# Fitting a helical minibinder to a methionine-rich surface

How does a small protein grip a surface made largely of flexible, oily side chains, with polar groups scattered among them? Burying nonpolar atoms is favorable, but burying a polar group without a partner has a cost. This site poses that problem on nucleoid-associated protein A2Z20_12205 from Bdellovibrionales.

Target sequence, possibly one domain of the protein: MKNFGGGGLHKLMQQANQMQNKMKKVKEELNEKEFEAGAGGDAVKVRINGAMKILSVTIKPDVMTAGDIEMLQDLVLTATNEAIKIARETTEGEMSKITGGMNMPGLY

Starting binder, 71 residues with two helices facing the target: SEEEKKAAKYRMLMKFLNGWRNLLKDVEDDLKDAQENGGPGSRIAMLKRAASIFKELIAFIEEEIAYLLAQ

Modelled complex:
Amino acid sequence: MKNFGGGGLHKLMQQANQMQNKMKKVKEELNEKEFEAGAGGDAVKVRINGAMKILSVTIKPDVMTAGDIEMLQDLVLTATNEAIKIARETTEGEMSKITGGMNMPGLY
Amino acid sequence: SEEEKKAAKYRMLMKFLNGWRNLLKDVEDDLKDAQENGGPGSRIAMLKRAASIFKELIAFIEEEIAYLLAQ
Repeated sequence: MKNFGGGGLHKLMQQANQMQNKMKKVKEELNEKEFEAGAGGDAVKVRINGAMKILSVTIKPDVMTAGDIEMLQDLVLTATNEAIKIARETTEGEMSKITGGMNMPGLY
Repeated sequence: SEEEKKAAKYRMLMKFLNGWRNLLKDVEDDLKDAQENGGPGSRIAMLKRAASIFKELIAFIEEEIAYLLAQ
């Protein structure tokens, strides 16, 4: 009939709320964190944040002087995919550490 | 080994998930009872807030399990 009548529920809500707040804070910090990847010896560099927003693409003038559009396209593709990979793996790895450190006393 | 670490983490996450799911079920049962039997509004509000908090935490744990299984 009645599973909760008093302070036990309040304590569980506090524990869950504290974990939720920690997750929100870490997610916000990770969203702002920046990552960078390059291709062709940094001929192309891509900056991305943890929210997966590409912040900049930097292309060395020497690449433009060479005039090889297909090579440039491949370098941009490679640098972009690598930047996404680094950002994704880092942000997911940090969130996994939070769950690995969870302690929920009183849980059956 | 990495396989053993993955398996241990999966078992730990499943224990957390099942525990919070059971607590959520208990909260939802009490909420239904309070709503059907005219319980105090303050108790109904507290149970709704608890359910919301537990659901968000459960969703996070579910995402971590999905990520772990995708590796």

All structures and binding changes here come from computation, not measurement. Each mutant is built from, and compared with, the best design so far.

## Leucine 23 to phenylalanine, glutamate 56 to glutamine

How would you describe the impact of these mutations on predicted binding?

Result: Negligible, most likely. The binder's new ring keeps target Leu12 and reaches Pro105, while binder Gln56 loses the hydrogen bond to target Gln20. The starting design stays.

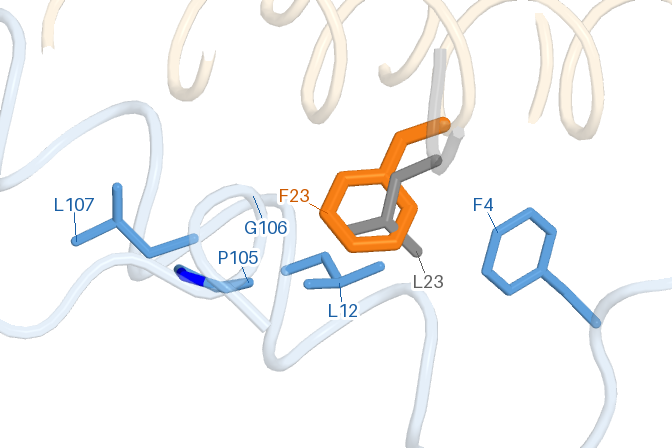
Leucine 23 to phenylalanine near target Leu12 and Pro105, with the old side chain gray, the new one orange and target residues blue. Throughout, dashed lines are the polar contacts of just the one model drawn; a bond that most other predictions lack is treated as absent in the text.

## Phenylalanine 54 to glutamate, glutamate 56 to glutamine

Quick sanity check on this pair: gain, loss, or wash?

Result: A large predicted loss, with no reliable bound structure. Binder Phe54 normally nestles among target Leu9, Leu12, Met13 and Ala16. Since Gln56 is tolerated in the previous mutant, the likely cause is a charge placed in this oily patch.

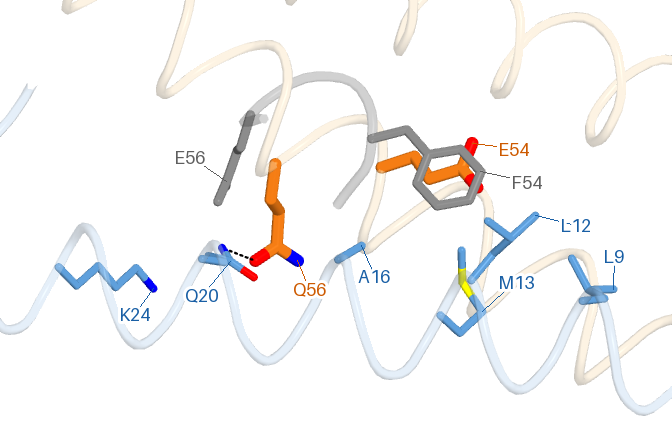
Phenylalanine 54 to glutamate and glutamate 56 to glutamine, with target Leu9, Leu12, Met13, Ala16 and Gln20.

## Alanine 50 to methionine, phenylalanine 60 to tryptophan

What is the predicted binding consequence?

Result: Decline. Binder Met50 touches the same target residues as alanine, Leu9 and Met13. Binder Trp60 keeps target Met23 but loses Met95 and Thr99, suggesting that the larger ring bridges the target's helices poorly.

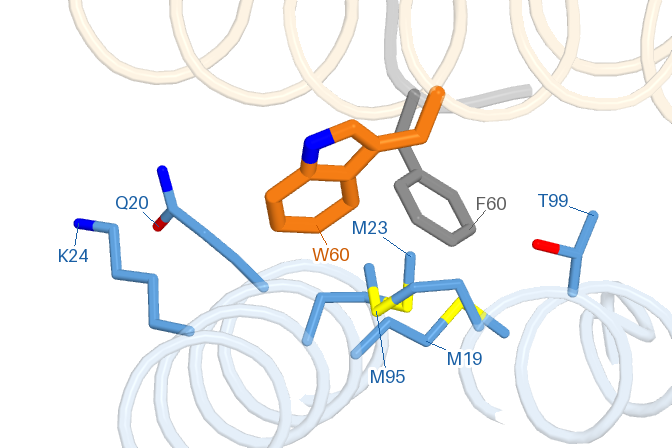
Phenylalanine 60 to tryptophan, with target Met23, Met95 and Thr99.

## Phenylalanine 16 to methionine, isoleucine 53 to leucine

What impact are these mutations expected to have on binding?

Result: Negligible, most likely. Binder Met16 still rests on target Met104, and binder Leu53 trades target Ala16 for Met13. Both swaps preserve nonpolar character, and neither is kept.

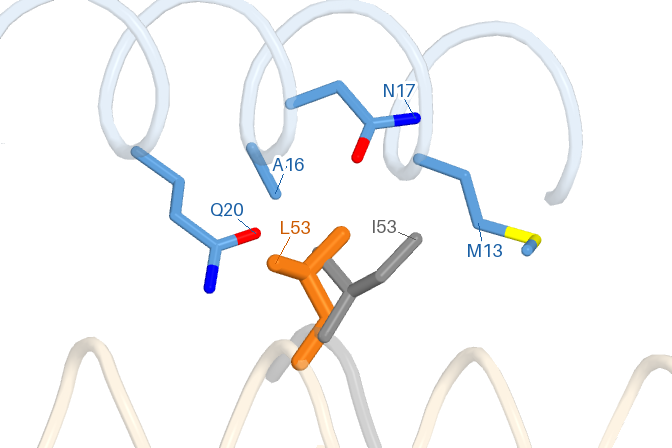
Isoleucine 53 to leucine, with target Met13, Ala16 and Asn17.

## Glycine 19 to methionine, leucine 57 to methionine

Is this mutant a gain, a loss, or a wash?

Result: A predicted wash. Binder Met19 gains packing against target Met104 and Leu107, while binder Met57 exchanges target Met23 for Gln20. The added contact brings no net advantage.

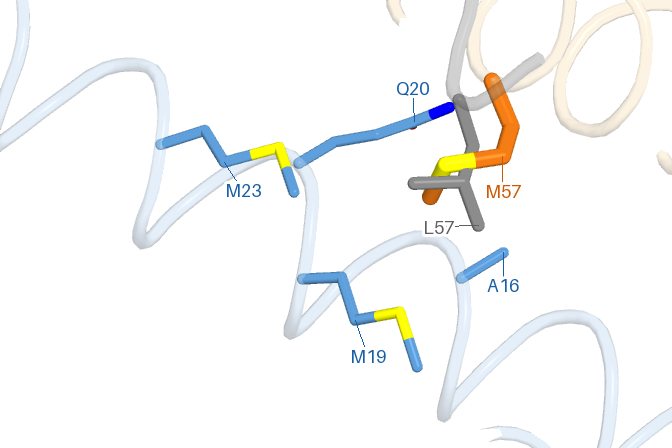
Leucine 57 to methionine, with target Ala16, Met19, Gln20 and Met23.

## Valine 27 to tyrosine, methionine 46 to serine

Which word describes the modelled change in binding?

Result: Decline. Originally, binder Val27 touches target Phe4, and binder Met46 covers target Leu9 and Met13. Tyrosine may crowd the first spot and serine may uncover the second, but the mutant's placement is too uncertain to tell.

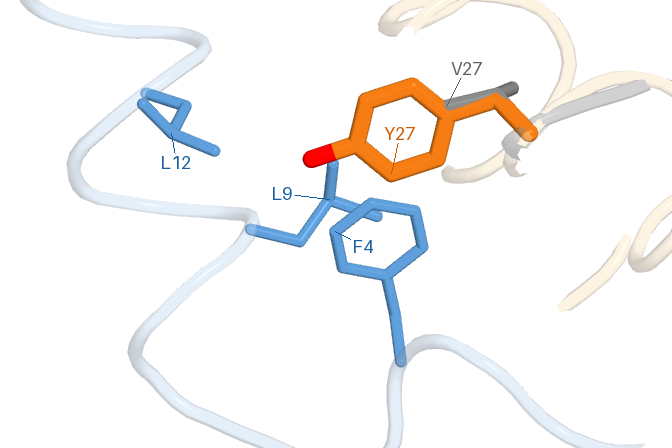
Valine 27 to tyrosine, laid onto the earlier design's pose, with target Phe4, Leu9 and Leu12.

## Aspartate 26 to phenylalanine, arginine 43 to glycine

How would you describe this pair's predicted impact?

Result: Negligible, most likely. Binder residue 26 still meets target Asn3 and Phe4, and its backbone hydrogen bond survives. Removing binder Arg43 takes a positive charge away from target Lys2 but sacrifices a hydrogen bond to Phe4's backbone, so the effects may cancel.

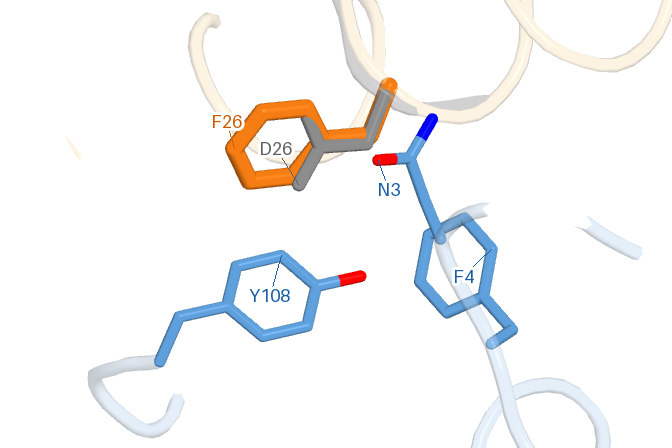
Aspartate 26 to phenylalanine, with target Asn3 and Phe4.

## Arginine 49 to histidine, glutamate 56 to glutamine

Quick check on these mutations: gain, loss, or wash?

Result: A wash, by prediction. Binder His49 lies against target Met13 as arginine does, and this time binder Gln56 keeps the hydrogen bond to target Gln20. Neither original charge appears essential.

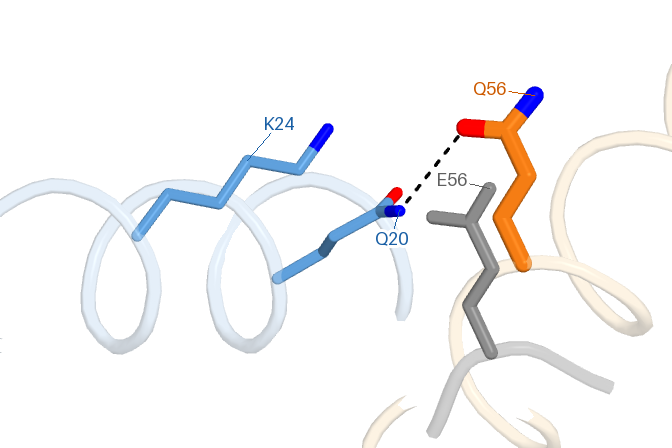
Glutamate 56 to glutamine, with target Gln20 and Lys24.

## Leucine 47 to isoleucine, tyrosine 67 to arginine

What binding change is predicted?

Result: None. Binder Ile47 picks up target Met1, while binder residue 67 leaves target Glu92 and sits near the like charge of Lys27. The contacts do not explain why this is tolerated. The starting design remains the best design so far.

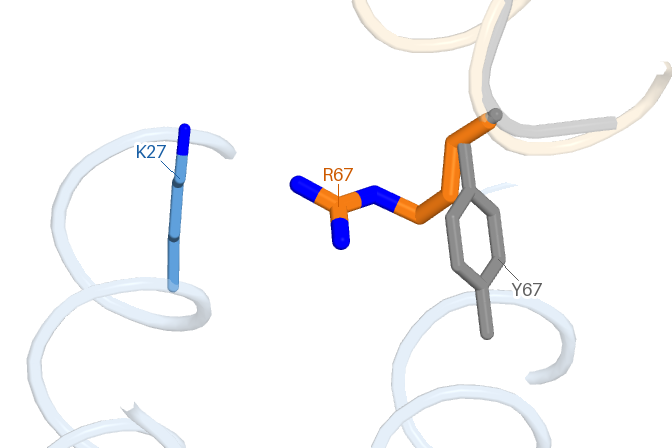
Tyrosine 67 to arginine near target Lys27, with the old binder laid onto the new pose.

## Phenylalanine 16 to histidine, glutamate 64 to histidine

How do these mutations affect predicted binding?

Result: Very positively, most likely. Where binder Glu64 only leans on target Met95, His64 also packs against and hydrogen-bonds with Glu92, Ser96 and Thr99. Its ring can both donate and accept hydrogen bonds, which plausibly suits this polar stretch. Binder His16 keeps target Met104 and adds Met102, so it may contribute too. Both mutations carry forward.

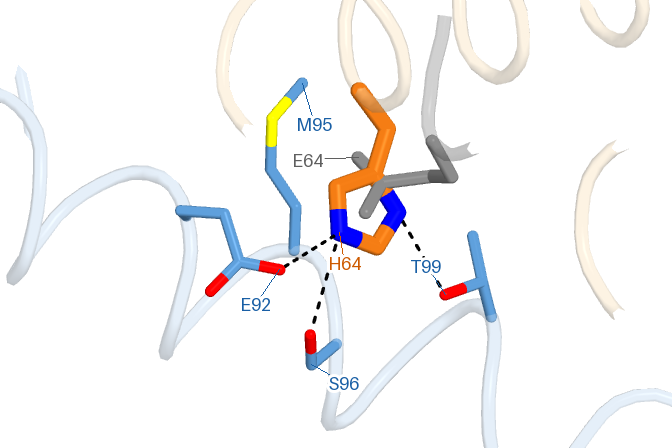
Glutamate 64 to histidine, with target Glu92, Met95, Ser96 and Thr99.

## Arginine 49 to histidine, isoleucine 53 to threonine

Does this mutant come out as a gain, loss, or wash?

Result: A predicted gain. Binder His49 only grazes target Met13 and Asn17. Binder Thr53 keeps target Ala16 and trades Asn17 for Met13 and Gln20. A smaller, partly polar side chain may suit this border, and His49's earlier neutral showing points toward threonine without proving it. Both mutations are kept.

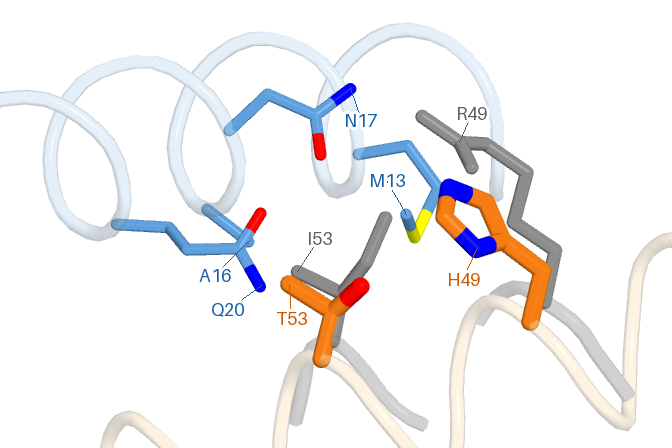
Isoleucine 53 to threonine and arginine 49 to histidine, with target Met13, Ala16, Asn17 and Gln20.

## Leucine 23 to lysine, phenylalanine 60 to histidine

What word sums up the expected effect on binding?

Result: Decline, and a steep one. Binder Phe60 by now spans target Met23, Val26, Lys27, Met95, Ile98 and Thr99, whereas histidine retains only Met23. Binder Lys23 gains a hydrogen bond to the backbone of target Gly106 but puts a charge beside Leu12. Either mutation could disrupt nonpolar packing.

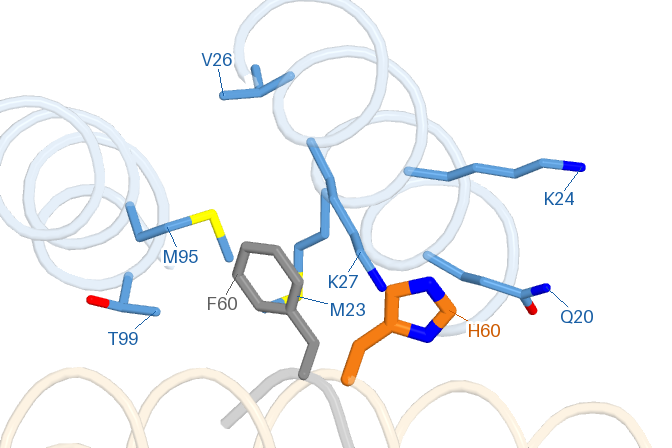
Phenylalanine 60 to histidine, with target Met23, Val26, Lys27, Met95 and Thr99.

## Histidine 49 to arginine, histidine 64 to glutamate

What is the predicted impact of restoring these starting residues?

Result: Strongly negative, most likely. Binder residue 49 is marginal either way, but binder Glu64 loses the hydrogen bonds to target Glu92, Ser96 and Thr99, perhaps repelled by Glu92. This strengthens the case for His64.

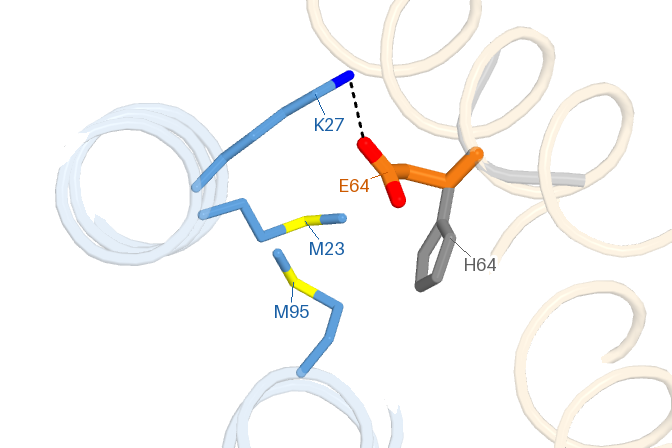
Histidine 64 to glutamate near target Met23, Lys27 and Met95, with the old binder laid onto the new pose.

## Lysine 15 to arginine, leucine 57 to isoleucine

Quick sanity check: gain, loss, or wash?

Result: A computed gain. Binder Arg15 touches target Met104 as lysine does, and binder Ile57 retains target Ala16, Met19 and Met23. With the partners unchanged, the contacts do not explain the benefit. This mutant becomes the best design so far.

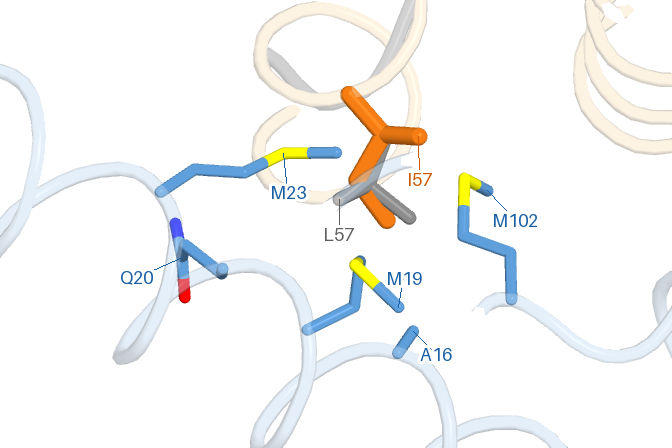
Leucine 57 to isoleucine, with target Ala16, Met19 and Met23.

## Lysine 9 to serine, phenylalanine 54 to isoleucine

Can you give the predicted binding consequence?

Result: Decline. Binder Ser9 loses lysine's salt bridge to target Glu92 and hydrogen bond to Ser96. Binder Ile54 holds target Leu12 but no longer reaches Met13 or Ala16. Either shortened side chain could be responsible.

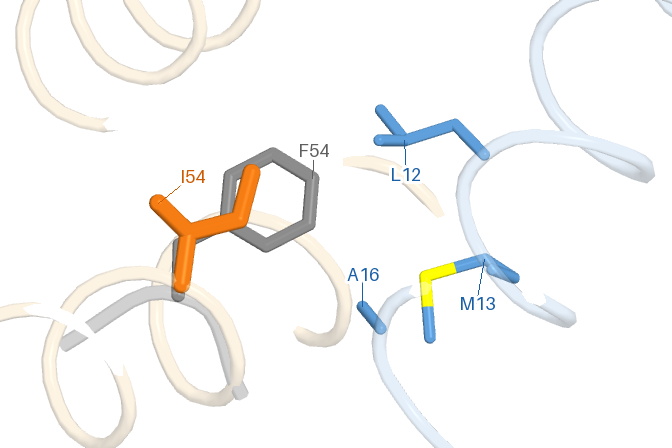
Phenylalanine 54 to isoleucine, with target Leu12, Met13 and Ala16.

## Asparagine 22 to serine, isoleucine 57 to valine

How would you describe this mutant's impact on modelled binding?

Result: Negative, most likely. Binder residue 22 has no lasting target contact in either form. Binder Val57, one carbon shorter, loses target Met19, making an underfilled pocket the likelier explanation.

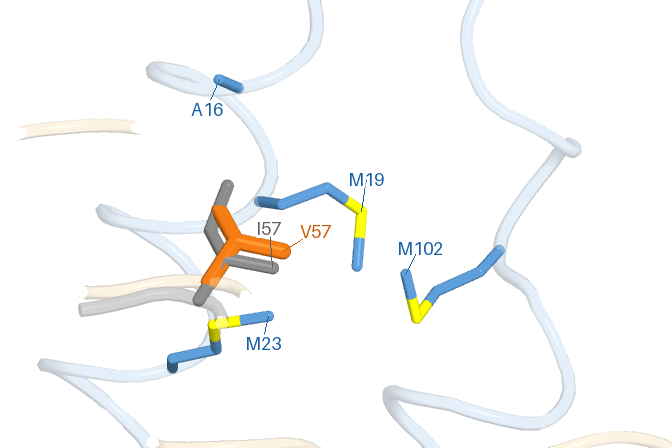
Isoleucine 57 to valine, with target Ala16, Met19 and Met23.

## Methionine 12 to histidine, leucine 68 to arginine

Gain, loss, or wash for this pair?

Result: A predicted loss. Binder His12, replacing a methionine that only brushes the target, hydrogen-bonds to the backbone of target Thr99. Binder Arg68 adds a salt bridge to its contact with target Glu92. However, binder Lys9 loses its bonds to target Glu92 and Ser96, so the new interactions may merely displace existing ones.

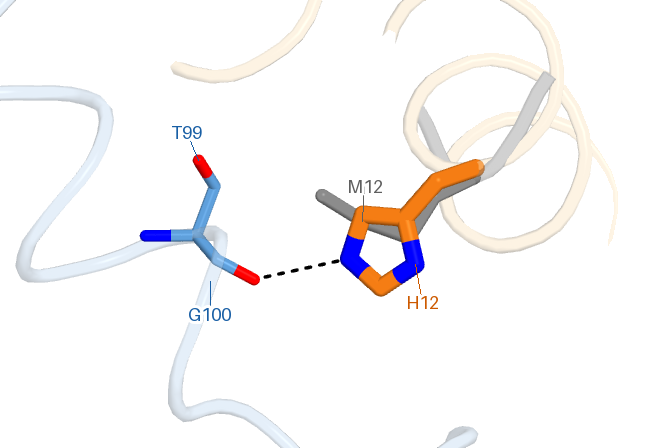
Methionine 12 to histidine, with target Thr99 and Gly100.

## What this target wants from a binder

The best design overall carries Arg15, His16, His49, Thr53, Ile57 and His64. It is predicted to bind far better than the start, with a confidently modelled interface.

Final sequence: SEEEKKAAKYRMLMRHLNGWRNLLKDVEDDLKDAQENGGPGSRIAMLKHAASTFKEIIAFIEEHIAYLLAQ

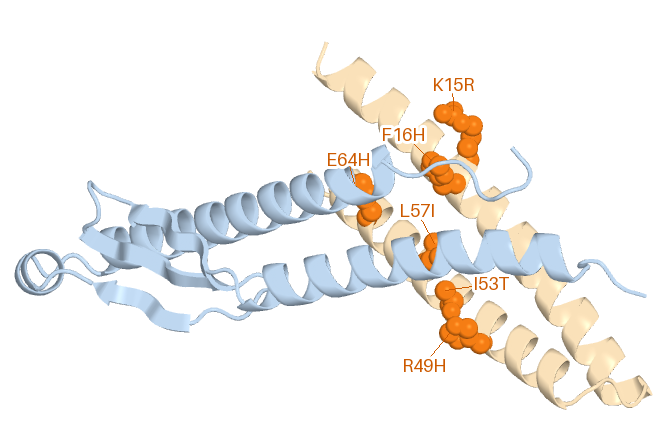
The final complex, target pale blue and binder pale orange, with side chains that differ from the start as orange spheres.

The predictions favor a closely fitted nonpolar core on the binder's second helix: Phe54 against target Leu12, Met13 and Ala16, Ile57 against Met19 and Met23, and Phe60 bridging Met23 and Met95. Small, partly polar Thr53 suits the border. On the first helix, binder His16, Trp20 and Leu23 cover the target loop from Met102 to Pro105.

Among polar contacts, the predictions most clearly favor binder His64 facing target Glu92, Ser96 and Thr99, with binder Lys9 pairing with the same glutamate. They argue against charge in the oily core, glutamate at binder position 64, shorter side chains at 54 or 57, tryptophan or histidine at 60, and new salt bridges that displace existing ones. Because every mutant combines two mutations, these single-position preferences remain inferences.